# Refining a minibinder against a RAMA domain-containing protein

The target is a bacterial RAMA domain-containing protein.

Target sequence: MISKRQRKKIARQMPPVGTTLTAGHKGQPHTAVIVEAKDRPAGRAVKYGDEVFASLSGAAKAVTGHSTNGWVFWHPAEDSEQ

Starting minibinder: SNLDFDDLISLEPYSPNTVIATFKKGTIVIFRLHINPKTGKPILSYQINGEEIVELPEEQGEKMWEALKNAKTAKEKKDILEEILG

Modelled complex:
Amino acid sequence: MISKRQRKKIARQMPPVGTTLTAGHKGQPHTAVIVEAKDRPAGRAVKYGDEVFASLSGAAKAVTGHSTNGWVFWHPAEDSEQ
Amino acid sequence: SNLDFDDLISLEPYSPNTVIATFKKGTIVIFRLHINPKTGKPILSYQINGEEIVELPEEQGEKMWEALKNAKTAKEKKDILEEILG
């Protein structure tokens, strides 16, 4: 039985491997790339500069220096002609 | 969610199918494993502060549940929580 207050959603998934992420911070452009990470449960990670992060938010924190929602901070670049 | 994983206080089993993460400032994340009765496969879900239930895809969820159970050090605990929640 589902209560009136119970809400469900499916977890957001990282963009596909190879996706470029872009963001601006303090007037500077930043880019990151989704990479394959077979050693991680999600199978994907975020490469920003010389480091690899477990999440979009971890990579965002590397840019801003504080806790930052990576799902809002990063914007996937359009890489298809749909 | 916009969690600061340096604020993690604890990640501890509550029962065989429930793990609870607590953070400074009062945030509580409850992870639950349950079995899909139609497929017999495990589903990992979580709630932050009693809000909406978020379900992981089955393949990722099973691996993430194993990592949650096996995390021993603060670094391992933060790492898996960042991967699931970040």

All structures and binding changes described here are computational predictions, not laboratory observations.

## Step 1: V54W

Substituting V54W in the binder's fifth strand greatly reduces predicted binding. Valine rests against target K9 and A11, whereas tryptophan trades A11 for I10. Elsewhere, binder E82 meets target S55, but binder N2 loses its hydrogen bond to target T68. The large ring probably fits poorly along this strand, and the starting design remains the current lead.

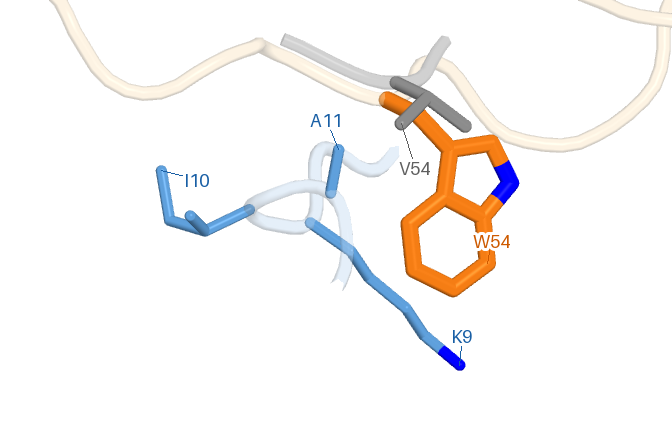
V54W beside target K9, I10 and A11, with the old side chain gray, the new one orange and target residues blue. These views use one predicted model apiece and draw its polar contacts as dashes; the text counts only contacts that most of the models share.

## Step 2: Y14E, I35K, E51K

Together, Y14E, I35K and E51K leave predicted binding essentially unchanged. These positions, in strand 1, strand 3 and a loop, make no lasting target contact before or after, which may explain the tolerance for new charges. Binder N2 again loses its bond to target T68. The substitutions are not kept.

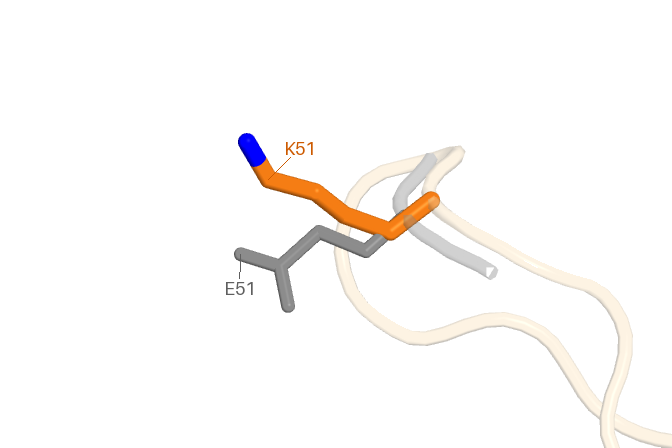
E51K, with no target residue near enough to draw.

## Step 3: S45Q

S45Q, in strand 4, is predicted to be advantageous and enters the current lead. Serine has no stable contact with the target, while the longer glutamine just brushes target K8. Binder E55 also settles against target I10, so the benefit may come from a closer fit along the target's strand.

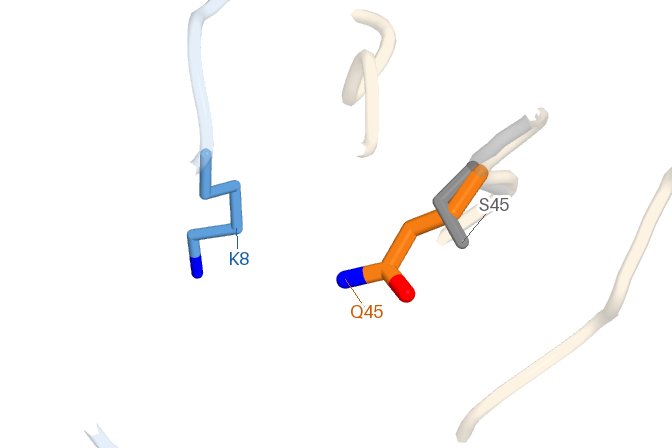
S45Q next to target K8.

## Step 4: E82Y

With E82Y in helix 2, the design is expected to be a much weaker binder and is set aside. Glutamate only grazes target S55, yet the tyrosine variant cannot be placed reliably on the target. Added bulk or lost charge could be responsible.

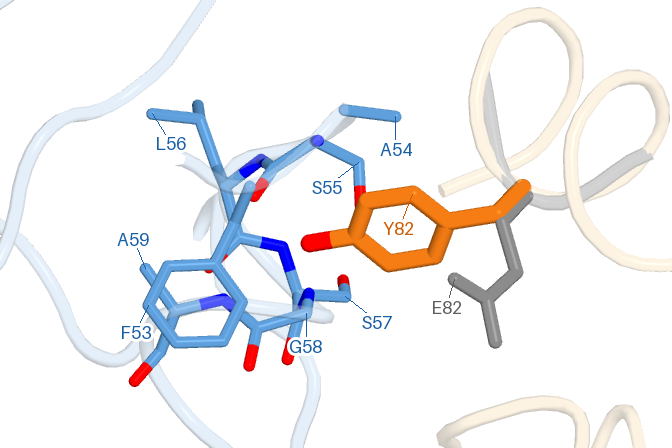
E82Y overlaid on the earlier design's pose, beside target F53 through A59.

## Step 5: T73S

The loop substitution T73S is predicted to be tolerated. Neither residue engages the target consistently, and serine keeps the hydroxyl while giving up only a methyl group. The current lead retains threonine.

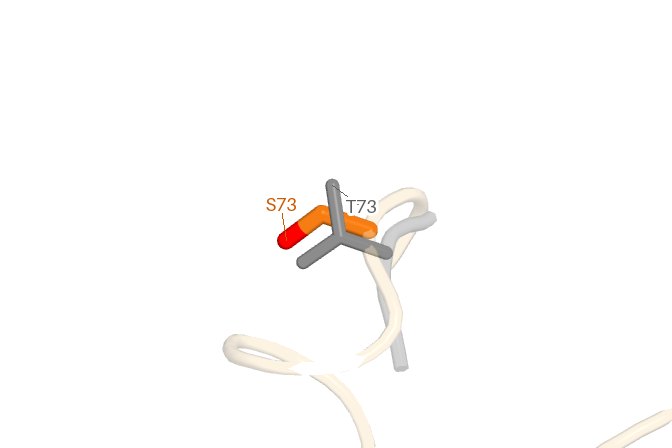
T73S, with no target residue within drawing distance.

## Step 6: N2D, E51K, T73S

Predicted binding is about the same after N2D, E51K and T73S, all in loops. Binder position 2 shifts from target S67 and T68 to N69, position 51 gives up a faint contact with target Q6, and position 73 stays uninvolved. These look like minor rearrangements, and none is adopted.

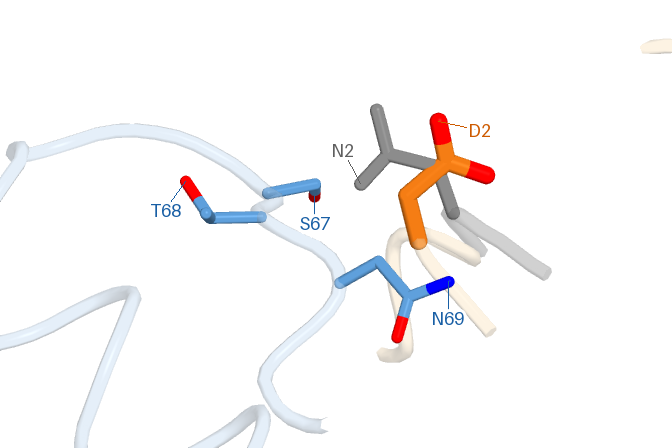
N2D alongside target S67, T68 and N69.

## Step 7: Q45D, V54E, L56M

Combining Q45D, V54E and L56M is expected to reduce affinity sharply. Some local changes look attractive: E54 forms a salt bridge with target K9, and M56 sits more firmly against target A11. However, D45 no longer reaches target K8, binder E55 leaves target I10, and binder D79 loses its salt bridge to target R40. The losses may outweigh the gains, though no substitution can be singled out. The current lead stands.

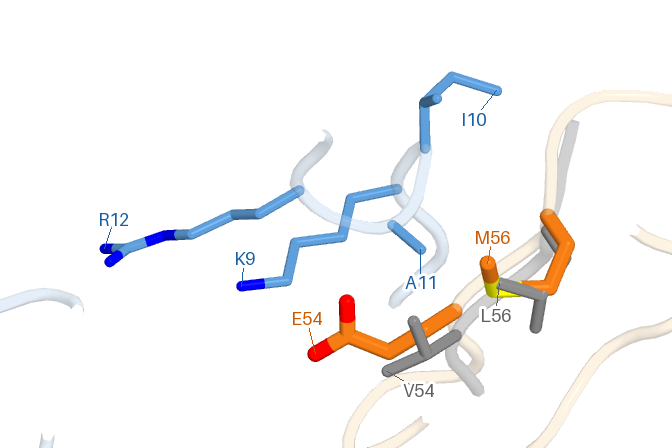
V54E and L56M with target K9, I10, A11 and R12.

## Step 8: N2D, I35K, E51K

N2D, I35K and E51K together improve predicted binding, and all three join the current lead. D2 lightly contacts target S67, T68 and N69, the K51 backbone hydrogen-bonds to target Q6, and binder Q60 gains a hydrogen bond to target Q13. K35 has no persistent partner on the target. Each substitution has already appeared in a neutral combination, so the credit belongs to the set.

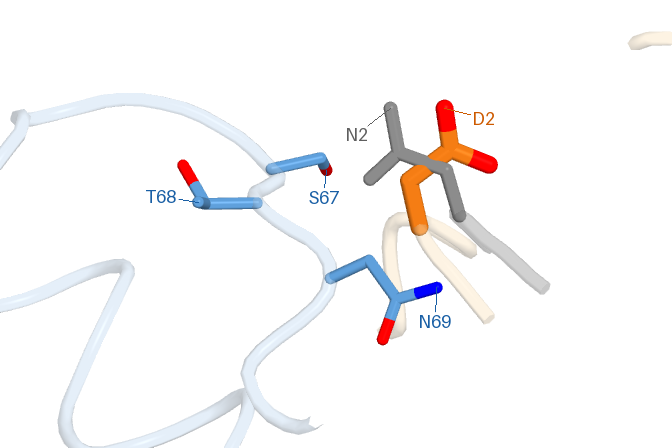
N2D near the target loop residues S67, T68 and N69.

## Step 9: K63D

In helix 1, K63D is predicted to be highly damaging and is not retained. Both side chains lie against target P41, but binder Q60 loses its bond to target Q13, and binder E52 moves off target R7. Aspartate reverses the charge and is poorly suited to helices, so it may unsettle the surrounding structure.

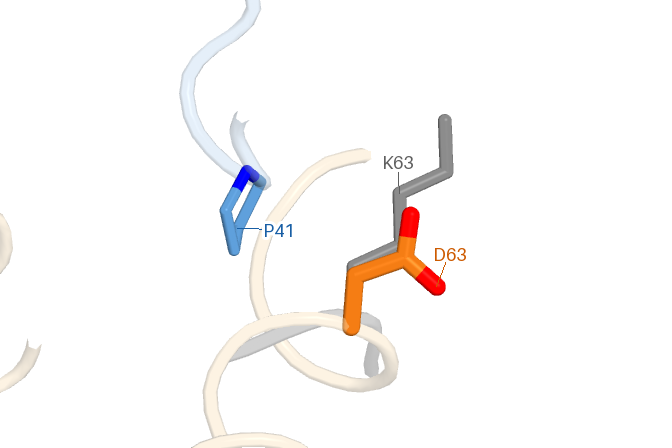
K63D beside target P41.

## Step 10: V19F

V19F, in strand 2, is expected to enhance affinity and is carried forward. Neither residue maintains contact with the target, but the backbone of binder G50 gains a hydrogen bond to target Q6. The effect is presumably indirect, perhaps through the larger ring adjusting the binder's own packing.

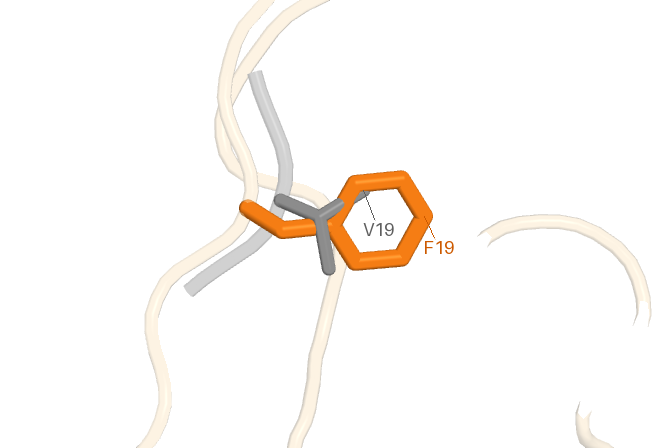
V19F, with no target residue close enough to show.

## Step 11: E82N

Predicted binding falls steeply with E82N. In the current lead, glutamate now hydrogen-bonds to target S55 and the backbone of target G58. Asparagine keeps only the S55 bond, and binder Q60 lets go of target Q13. Since tyrosine also fares badly here, glutamate's particular reach and charge seem important. E82 stays.

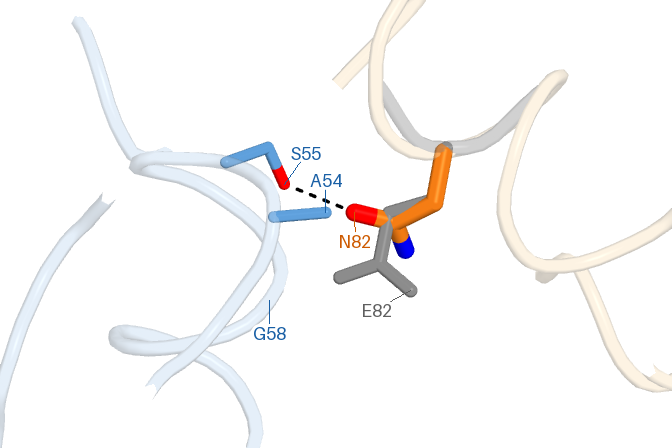
E82N with target A54, S55 and G58.

## Step 12: E83K

E83K, in helix 2, is expected to give a far weaker binder. Glutamate nestles against target R40, P41 and A42, forming a salt bridge with R40 and a hydrogen bond to the A42 backbone. Lysine yields no trustworthy bound structure, plausibly because it puts a positive charge beside arginine. The substitution is dropped.

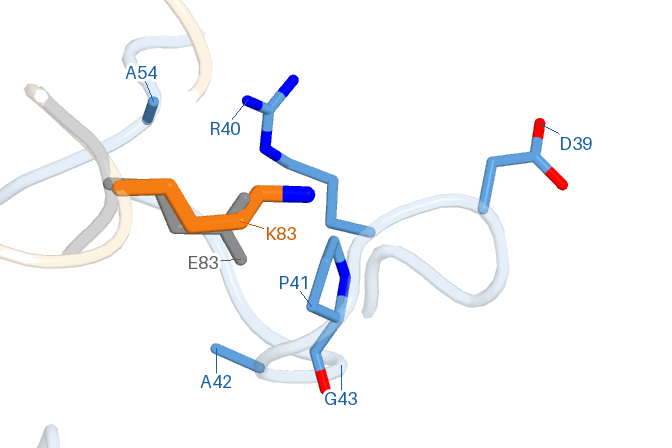
E83K superimposed on the earlier design's pose, near target R40, P41 and A42.

## Step 13: F19V, Q45T, T73S

The set F19V, Q45T and T73S strongly reduces predicted binding, leaving the current lead in place. T45 and binder I53 both lose touch with target K8, binder G50 loses its bond to target Q6, and binder D2 leaves target N69. Removing F19 and Q45, each favorable when introduced, is a likelier cause than the previously neutral T73S, but their effects are not separated here.

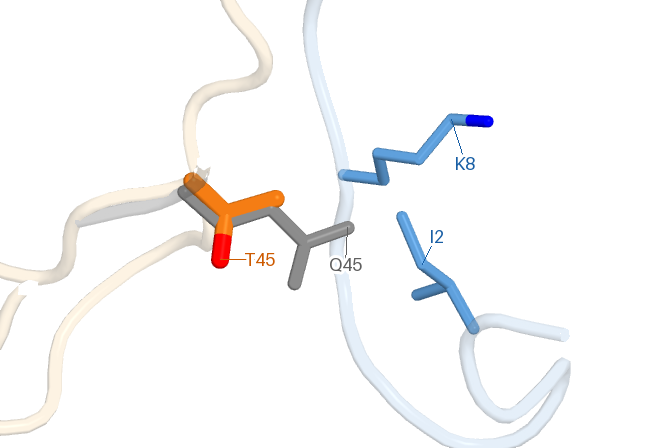
Q45T with target I2 and K8.

## Step 14: E52W

E52W, in the loop before strand 5, is predicted to be damaging and is not kept. Glutamate's salt bridge with target K9 gives way to tryptophan contacts with target K8 and I10. Binder G50 and E82 also lose their hydrogen bonds to the target. The new packing apparently cannot replace those polar interactions.

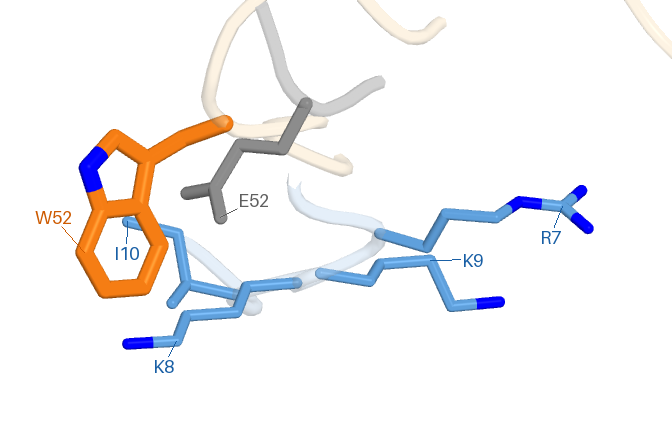
E52W alongside target R7, K8, K9 and I10.

## Step 15: E83Y

A large drop in affinity is expected from E83Y, so the current lead keeps glutamate. The variant's placement on the target is uncertain. Tyrosine is uncharged and still fares badly, which suggests that repulsion is not the whole story for lysine: both remove the carboxylate that holds target R40 and A42.

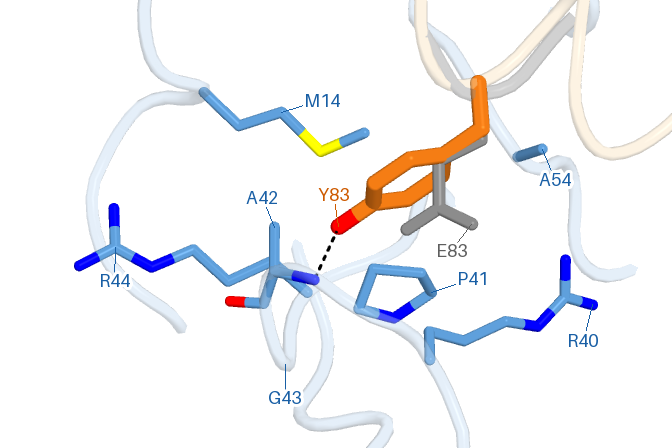
E83Y among target residues including R40, P41, A42 and R44.

## Step 16: D4E, E52D, D79Q

Making D4E, E52D and D79Q at once is predicted to be very damaging. E4 preserves the salt bridge with target K61 and hydrogen-bonds to target S67. The shorter D52 loses its salt bridge with target K9 and rests on R7 instead, while neutral Q79 touches target R40 without pairing charges. Binder Q60 also loses its bond to target Q13. The missing salt bridges are a plausible cause, and the set is discarded.

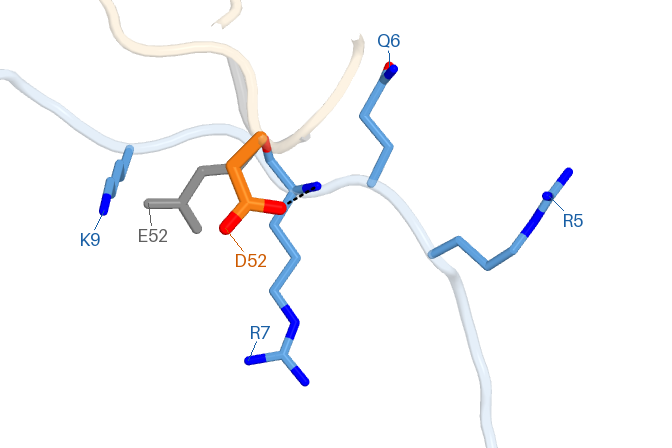
E52D near target R5, Q6, R7 and K9.

## Step 17: D4P, Q60E, D79N

With D4P, Q60E and D79N, predicted binding is greatly reduced, and the current lead is unchanged. The substitutions remove acidic partners of target K61 and R40 and put a charge on the residue that bonds to target Q13. No dependable model of the complex emerges, so their individual roles remain unclear.

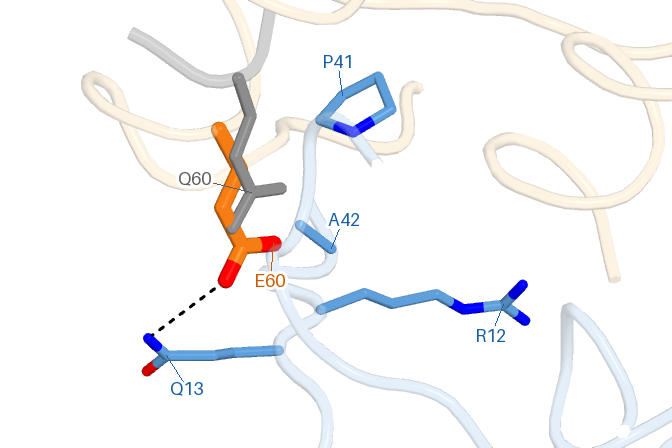
Q60E with target R12, Q13, P41 and A42.

## Step 18: D2N, Q45S, K51E

D2N, Q45S and K51E restore three starting residues and are expected to weaken binding considerably. Binder position 2 exchanges its contacts across target S67, T68 and N69 for a hydrogen bond to the N69 backbone. Positions 45 and 51 lose their light contacts with target K8 and Q6, and the backbones of binder S1 and G50 release target S57 and Q6. Small losses probably add up, and the reversions are not adopted.

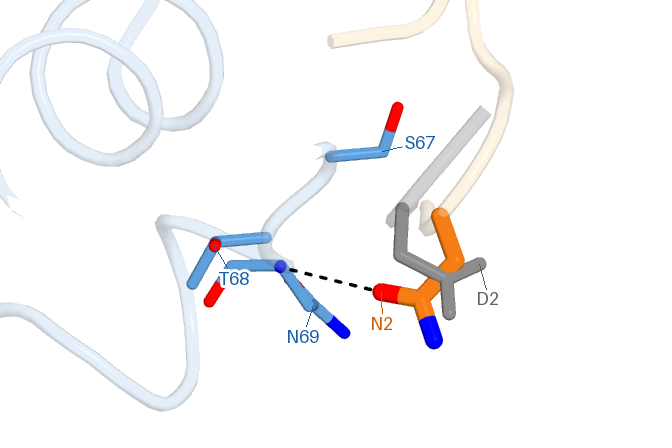
D2N beside target S67, T68 and N69.

## Step 19: D4E, E83K, G86R

The variant carrying D4E, E83K and G86R is expected to be a much weaker binder and is not taken forward. In the current lead, D4 pairs with target K61, E83 pairs with target R40, and the backbone of terminal G86 hydrogen-bonds to target S57 and W71. The variant has no reliable binding geometry. E83K alone could account for that, so little can be concluded about the other two.

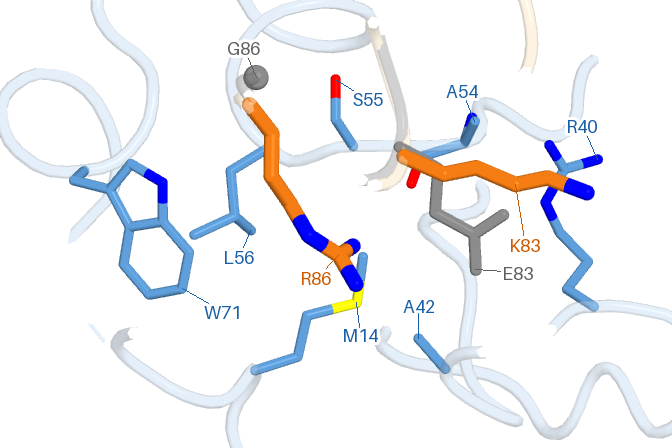
E83K and G86R laid over the earlier design's pose, with target residues including R40, A42, L56 and W71.

## The final design

The best design is the current lead from step 10, carrying N2D, V19F, I35K, S45Q and E51K. Its predicted binding is greatly improved over the start, and its interface is modelled with confidence.

Final sequence: SDLDFDDLISLEPYSPNTFIATFKKGTIVIFRLHKNPKTGKPILQYQINGKEIVELPEEQGEKMWEALKNAKTAKEKKDILEEILG

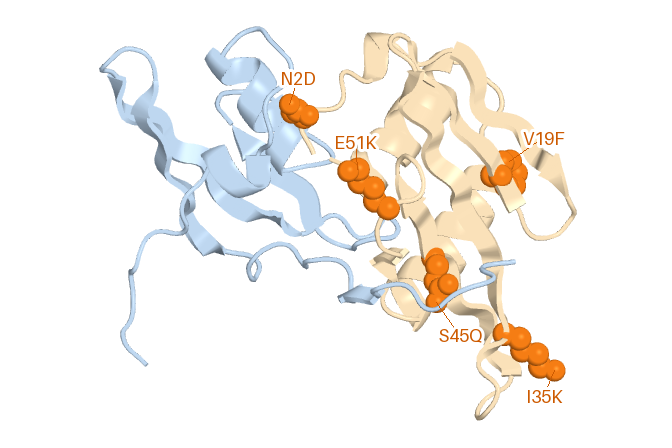
The final complex, with the target pale blue, the binder pale orange and side chains that differ from the start as orange spheres.

## What this target wants from a binder

The predictions favor a paired strand supported by acidic side chains. Binder I53 and E55 make backbone hydrogen bonds with target R7, K9 and A11, and between them compact V54 is preferred to tryptophan. Binder D4 and D6 pair with target K61, E52 with target K9, E55 with target K8, and D79 and E83 with target R40. Single substitutions give the clearest support for glutamate at 83 and 52, and at 82, where it hydrogen-bonds to target S55 and G58.

Around these anchors, the models favor binder Q60 bonding to target Q13, the long side chains of binder K63 and M64 against target P41, and the binder's G86 backbone at target S57 and W71. Residues with little or no direct contact also help predicted binding: glutamine at 45, phenylalanine at 19, and D2, K35 and K51 as a group.

The predictions argue against the aromatic replacements tried at binder positions 52, 54, 82 and 83, against reversing the charge at 63 or 83, and against shortening or neutralizing the interface acids. An extra contact is worth pursuing only after checking what the rest of the interface gives up for it.